# Shaping a nanobody around a methionine

A methionine on a short helix presents its flexible, sulfur-containing side chain between strands and loops of the target, a glyoxalase/bleomycin resistance protein/dioxygenase from Myxococcota. The binder is a nanobody, numbered sequentially along its chain, as is the target.

Target sequence: MAIKSATPYLVFGGKAEEAIAFYSGALGAKVQTLQRFGDMQPDCPAAIKNWVAHAVIQFDSGATLMLSDGSPEDKPTPGSSTHVALDIDSAAQGKAAFDALSKGGTVSQPLIEAPWGAQFGALQDRYGIRWMFNVAKG

Starting nanobody: EVQLQASGGGLVQAGGSLRLSCAASRSLYSFLVVGWYRQAPGKQRELVASIFLFDFKLYPDSVKGRFAISRDNAENTVYLQMNSLKPEDTAVYYCNTRDYSGEEFWGQGTQVTVSS

Structure prediction before any mutation:
Amino acid sequence: MAIKSATPYLVFGGKAEEAIAFYSGALGAKVQTLQRFGDMQPDCPAAIKNWVAHAVIQFDSGATLMLSDGSPEDKPTPGSSTHVALDIDSAAQGKAAFDALSKGGTVSQPLIEAPWGAQFGALQDRYGIRWMFNVAKG
Amino acid sequence: EVQLQASGGGLVQAGGSLRLSCAASRSLYSFLVVGWYRQAPGKQRELVASIFLFDFKLYPDSVKGRFAISRDNAENTVYLQMNSLKPEDTAVYYCNTRDYSGEEFWGQGTQVTVSS
């Protein structure tokens, strides 16, 4: 068995485009691909034609996240047991990203020094996505 | 390269039923959307049914409630069940897929003719 990657797939139920813009500003993510229902199926109902059917965003390191609006028939239910963990190598950039991503959300663990020598924090963003930050001191 | 093989077309009386099949040359899991289009003489090709990620199915009003799309991922086959057929459903039916990069693939058409 050769698993080639494991990538978080985030579902937003109609808010994916807004979320992409938010993550671009907060995390420096750039859109690698974006396909909308209306781009693929021009006959689709107007209410969903601009919804994101599939998108990939990429960080400067080459790391990626995938996301979409999922099915218009289902609302995503944010859970408590899954987090996207970010490993960030700049203290200043890590704090700025943490503060930006927490806007409109909830900080569950403030970004503070951890026993392993980095800063650690956790939050739930305004879309219900849970994040952990491991920020190196360097 | 993707090959799509559509079959199951034919002549059917109005009010009847027909089931179309489309066998794909690779896993259906590799596609973002799979679906069926049709084209009647002198008309533009139009969407009939599609299945997106998370089993989201889309139908135009003209066939909603009469047609049902489904897939068998183990057999890499997409189906279109057509019920309560009308003469205006007469067309060449094509299966279609699009992958996660946005590349589109089309199968050969199968003729459906609905007699009054």

That methionine is the target's M40, initially touched by the binder's L32 and V33 (CDR1), F52 (CDR2) and R98 (CDR3). Each round makes one or more changes to the template, the best nanobody so far. Every structure and outcome here is a computed prediction, and none comes from an assay.

## 1. What do L32V, L53M and R98W do?

Predicted binding is about the same, so the template stays. In the binder, the shorter V32 loses target Q35 but keeps target M40, A53 and H54. M53 and W98 inherit their predecessors' partners, target Y9 and M40. Elsewhere, backbone hydrogen bonds to target D43 and Q35 disappear.

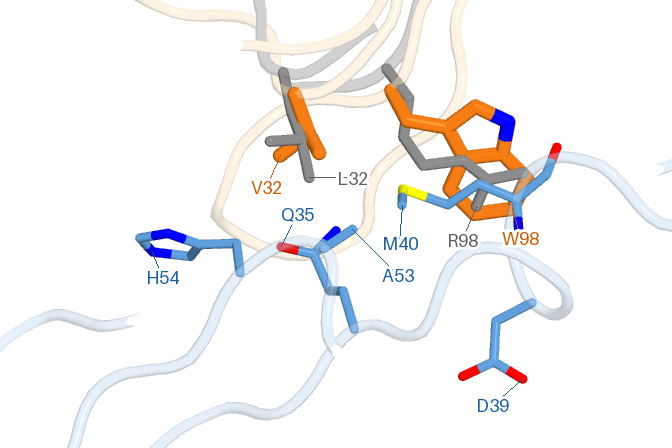
L32V and R98W near target Q35, M40 and H54, with old side chains gray, new ones orange and target residues blue. Each close-up shows one of several predicted models, with close polar atoms joined by dashes; the text follows the consensus of the predictions, so the two can differ.

## 2. How does V33L fare alone?

The change is predicted to be harmless, but is not kept. Valine rests against target M40, whereas leucine only grazes M40 and Q41. The extra carbon brings no firmer contact here.

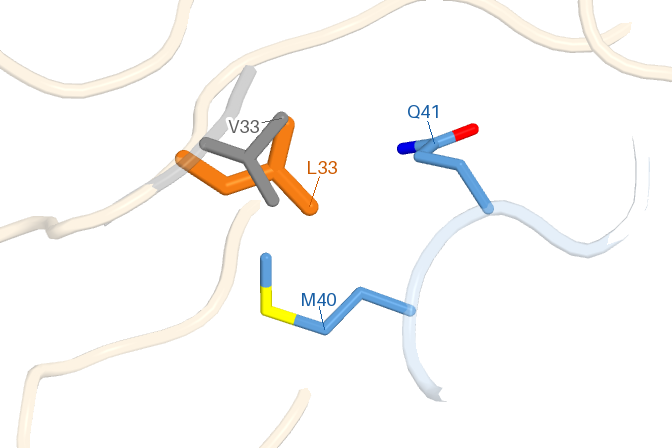
V33L beside target M40 and Q41.

## 3. What follows from V33Y, F54W and Y100Q?

This design is predicted to bind worse and is dropped. In the template, binder V33 meets target M40, F54 meets target Y9, V11 and G70, and Y100 meets target Q35 and H54. The variant cannot be placed reliably, so crowding by the larger rings is only a guess.

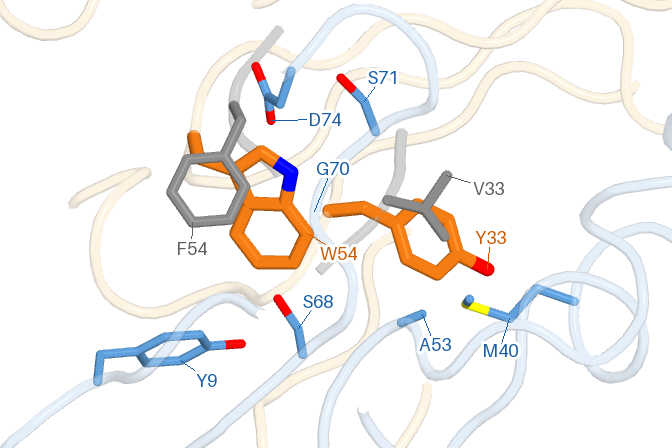
F54W and V33Y with target Y9, M40 and G70.

## 4. What about F56S, R98Y and D99E?

Predicted binding is far weaker, and the template stands. Binder F56 lies among target F37, I48 and the S71–E73 loop, a space serine is probably too small to fill. However, the variant's position is uncertain, and the CDR3 changes near target M40 and Q35 may contribute.

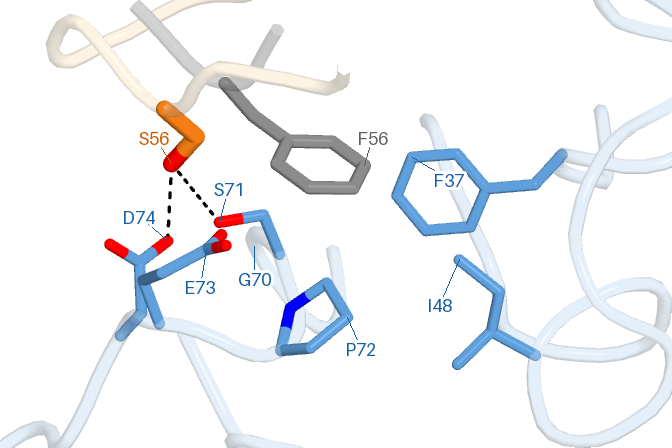
F56S among target F37, I48 and P72.

## 5. How do V33L, R98W and Y100R act together?

They are expected to help, and all three enter the template. Binder L33 and W98 offer nonpolar surfaces to target M40. R100 keeps tyrosine's contact with target H54 but loses the backbone hydrogen bond to Q35. Binder S50 gains a hydrogen bond to target Q41, while L47 loses its own to D43.

V33L and R98W showed no benefit in earlier rounds, which points to Y100R or the combination, though neither is established.

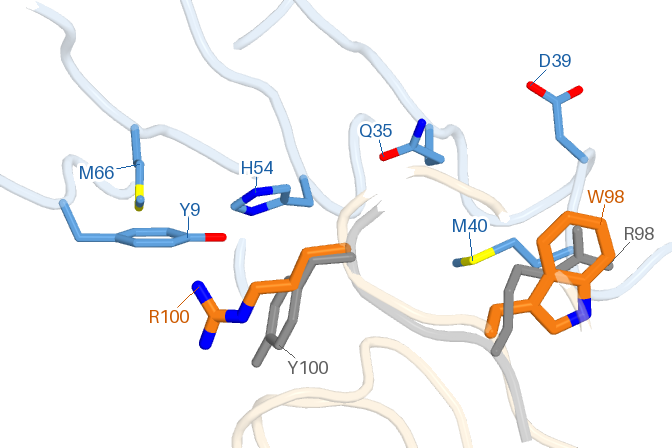
Y100R and R98W near target Q35, M40 and H54.

## 6. What does F56Y do?

Predicted binding is stronger, and Y56 joins the template. The ring still lies against target I48, S71, P72 and E73, though it loses target F37, and binder L58 loses target P45. A hydroxyl may suit this partly polar loop, but no new hydrogen bond appears to explain the gain.

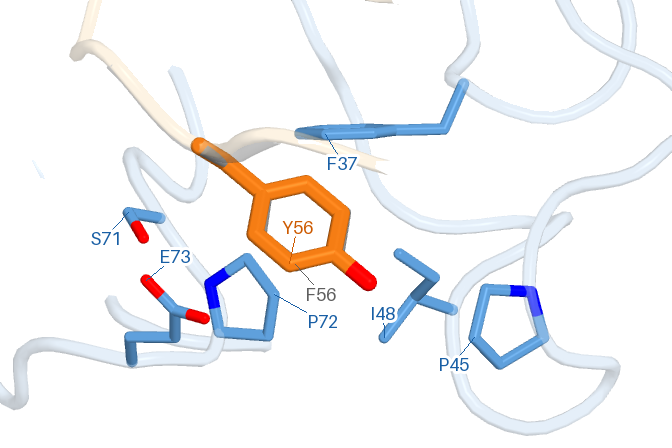
F56Y among target F37, I48, S71, P72 and E73.

## 7. Where do F52S, R100F and S101E lead?

The set is expected to hurt and is discarded. Binder F52 spans target F37, M40 and Q41, while serine reaches only F37. The framework's Y37 also loses its hydrogen bond to target Q41. Binder F100 retains target H54 and E101 stays marginal, making the lost ring a plausible but unisolated cause.

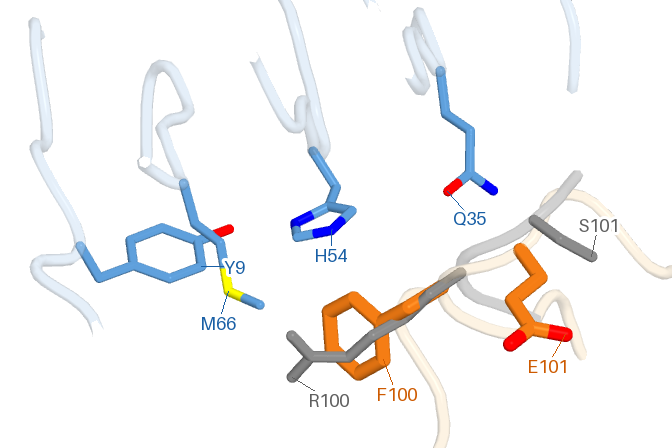
R100F and S101E near target Q35 and H54.

## 8. What happens with L33V, S101T and G102H?

The nanobody is predicted to bind worse, so none is kept. Binder V33 still touches target M40, and T101 loses serine's faint contact with target Q35. Binder H102 settles against Q35, which also gains a backbone hydrogen bond from binder D99. These contacts do not explain the decline.

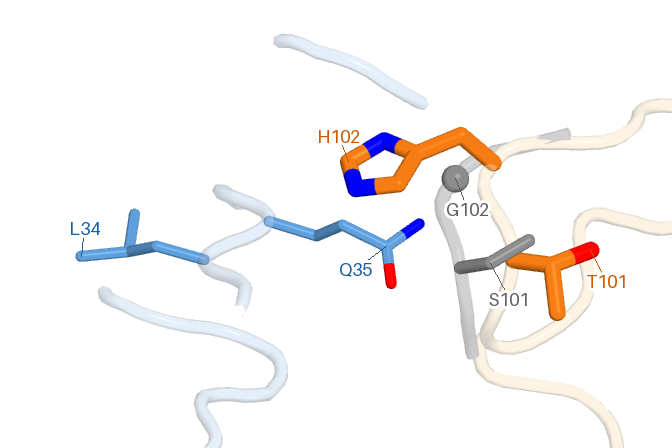
G102H and S101T beside target L34 and Q35.

## 9. How do F54L, R100K and S101K fare?

They are predicted to be very harmful, and the template stays. Binder F54 covers target Y9, V11 and G70, whereas leucine merely brushes S68 and G70. The CDR3 lysines keep the old contacts, with target H54 and faintly Q35. The lost aromatic surface is the visible difference, but the lysines may share the cost.

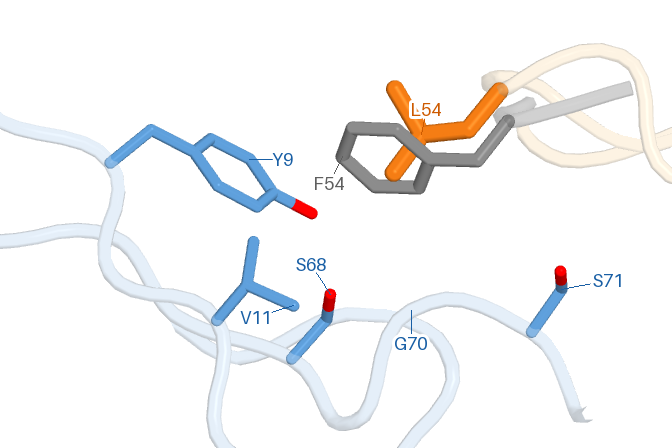
F54L near target Y9, V11, S68 and G70.

## 10. What does R100H do by itself?

Predicted binding is weaker, so R100 remains. Histidine still meets target H54, while binder Y56 loses target S71. Arginine's reach or charge may matter, although the local contacts do not show why.

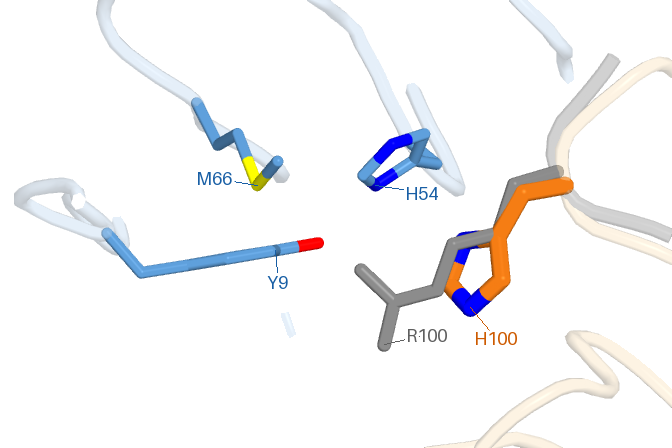
R100H beside target Y9, H54 and M66.

## 11. And F54L by itself?

It is expected to hurt and is set aside. Leucine touches target G70 but loses Y9 and V11, even as binder L53 moves against Y9. A broad, flat ring probably covers this strand surface better. The decline is smaller than in round 9, suggesting that the lysines added to that loss.

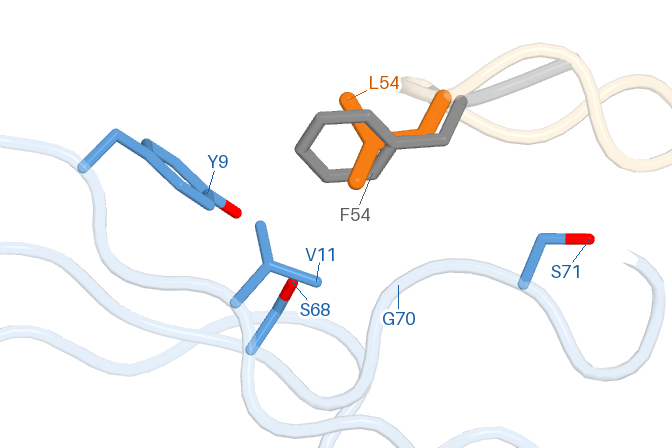
F54L with target Y9, V11 and G70.

## 12. What is the effect of L32V alone?

Predicted binding is essentially unchanged, and the template stays. Valine trades target Q35 for A53 while keeping M40 and H54. Binder D99 gains a backbone hydrogen bond to Q35, but F52 loses M40. Either aliphatic side chain seems to fit.

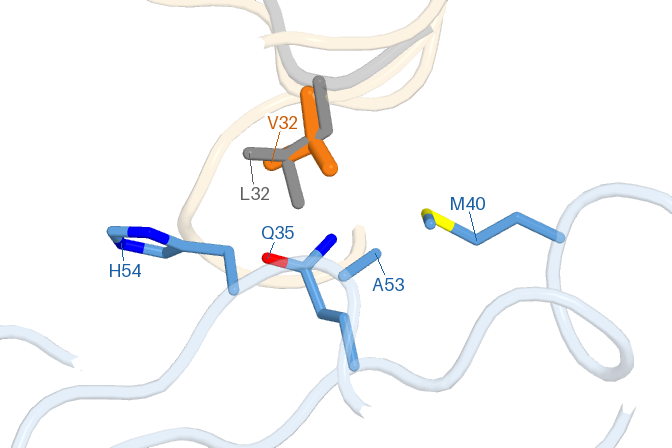
L32V among target Q35, M40, A53 and H54.

## 13. What comes of L33Q, F54E and Y56H?

The design is predicted to bind far worse and is dropped. More polar groups replace the binder's side chains facing target M40, Y9 and V11, and I48 and P72. Burying such groups is generally costly, but with no dependable model of this complex, that explanation is tentative.

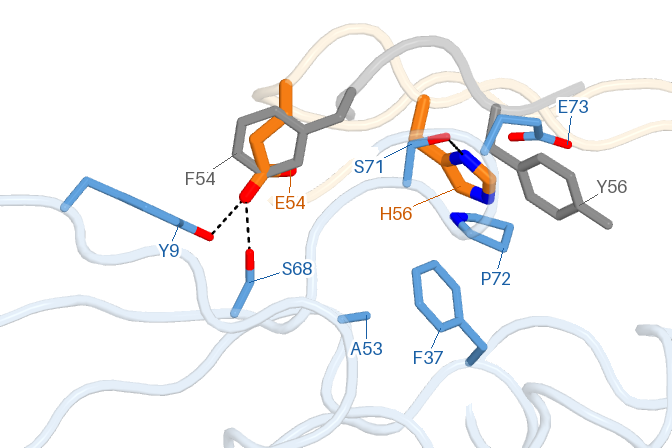
Y56H and F54E near target Y9, F37 and P72.

## 14. What do L32V, L53M and D55G do?

The trio is predicted to be helpful and enters the template. Binder V32 again trades target Q35 for A53, and the flexible M53 lies against target Y9, which leucine only skimmed. Binder F52 gains target A53, and D99 forms a backbone hydrogen bond to target Q35.

Neither aspartate nor glycine at binder position 55 steadily touches the target, though glycine may ease the CDR2 turn. Since L32V alone was neutral, the benefit probably involves L53M, D55G or both.

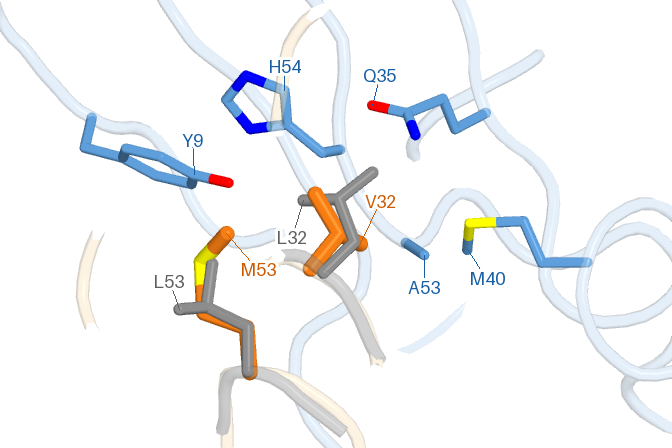
L32V and L53M near target Y9, M40, A53 and H54.

## 15. How does Y56N fare?

Predicted binding is much weaker, so Y56 stays. Asparagine keeps target S71 and P72 but loses I48 and E73. Binder L58 also loses target Q41 and D43, and the framework's Y37 no longer hydrogen-bonds to Q41. The large ring appears to brace neighbouring contacts in a way a small amide cannot.

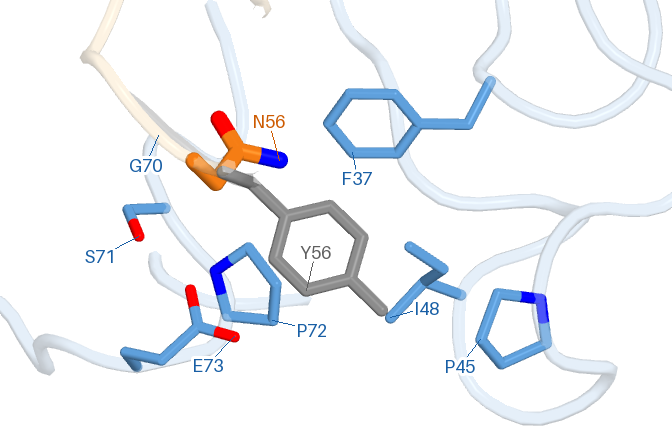
Y56N among target I48, S71, P72 and E73.

## 16. What does S101A do?

It is predicted to be harmless, and the template is unchanged. Serine and alanine both only graze target Q35, so the hydroxyl seems to contribute little.

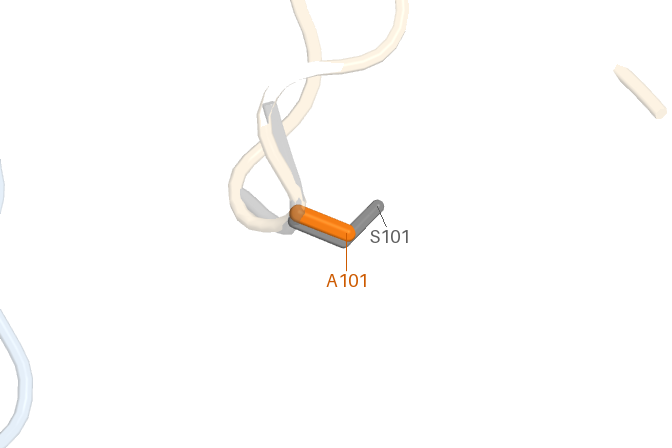
S101A, with no target residue close enough to be drawn.

## 17. What follows from F52I, Y56K and L58Y?

These CDR2 changes are expected to hurt badly and are not kept. Binder I52 retains only target F37, and K56 only target S71. Binder Y58 meets target P45 and I48 in place of leucine's Q41, D43 and C44. The hydrogen bond from binder Y37 to target Q41 goes too. Losing both original rings is a likely cause, though no single change can be blamed.

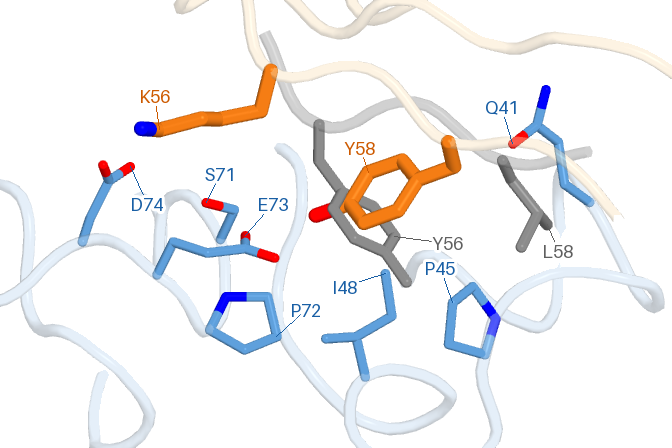
Y56K and L58Y near target Q41, P45, I48 and S71.

## What this target wants

The best design comes from round 14 and carries L32V, V33L, L53M, D55G, F56Y, R98W and Y100R. It is predicted to bind far better than the start, with a confidently modelled interface.

Final nanobody: EVQLQASGGGLVQAGGSLRLSCAASRSLYSFVLVGWYRQAPGKQRELVASIFMFGYKLYPDSVKGRFAISRDNAENTVYLQMNSLKPEDTAVYYCNTWDRSGEEFWGQGTQVTVSS

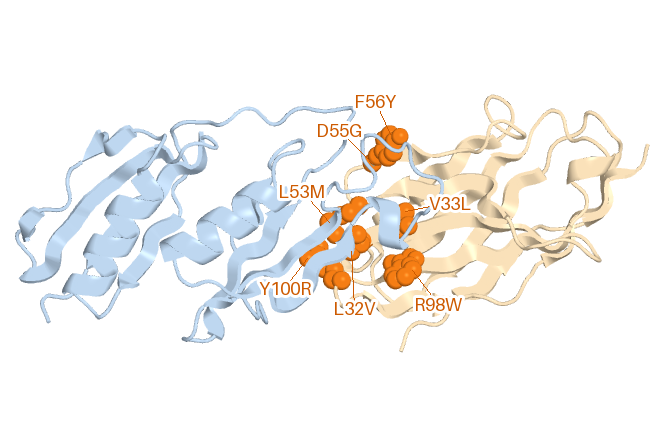
The final complex, with the target pale blue, the binder pale orange and side chains that differ from the start as orange spheres.

The predictions favor aromatic rings in CDR2. Single changes support phenylalanine at binder position 54, over target Y9 and V11, and tyrosine at 56, against target I48 and the S71–E73 loop. Binder F52 also looks important, though it was only replaced alongside other changes.

Around target M40, the favored design places valine or leucine at binder positions 32 and 33 and tryptophan at 98. Binder M53 meets target Y9, and arginine is preferred to histidine at 100, beside target H54. Hydrogen bonds run from binder Y37 and S50 to target Q41, and from the D99 backbone to target Q35. Binder L47 and L58 cover the target's Q41–D43 stretch.

The predictions argue against replacing the CDR2 rings with smaller or non-aromatic side chains, and against combinations that cost binder Y37 its hydrogen bond to target Q41.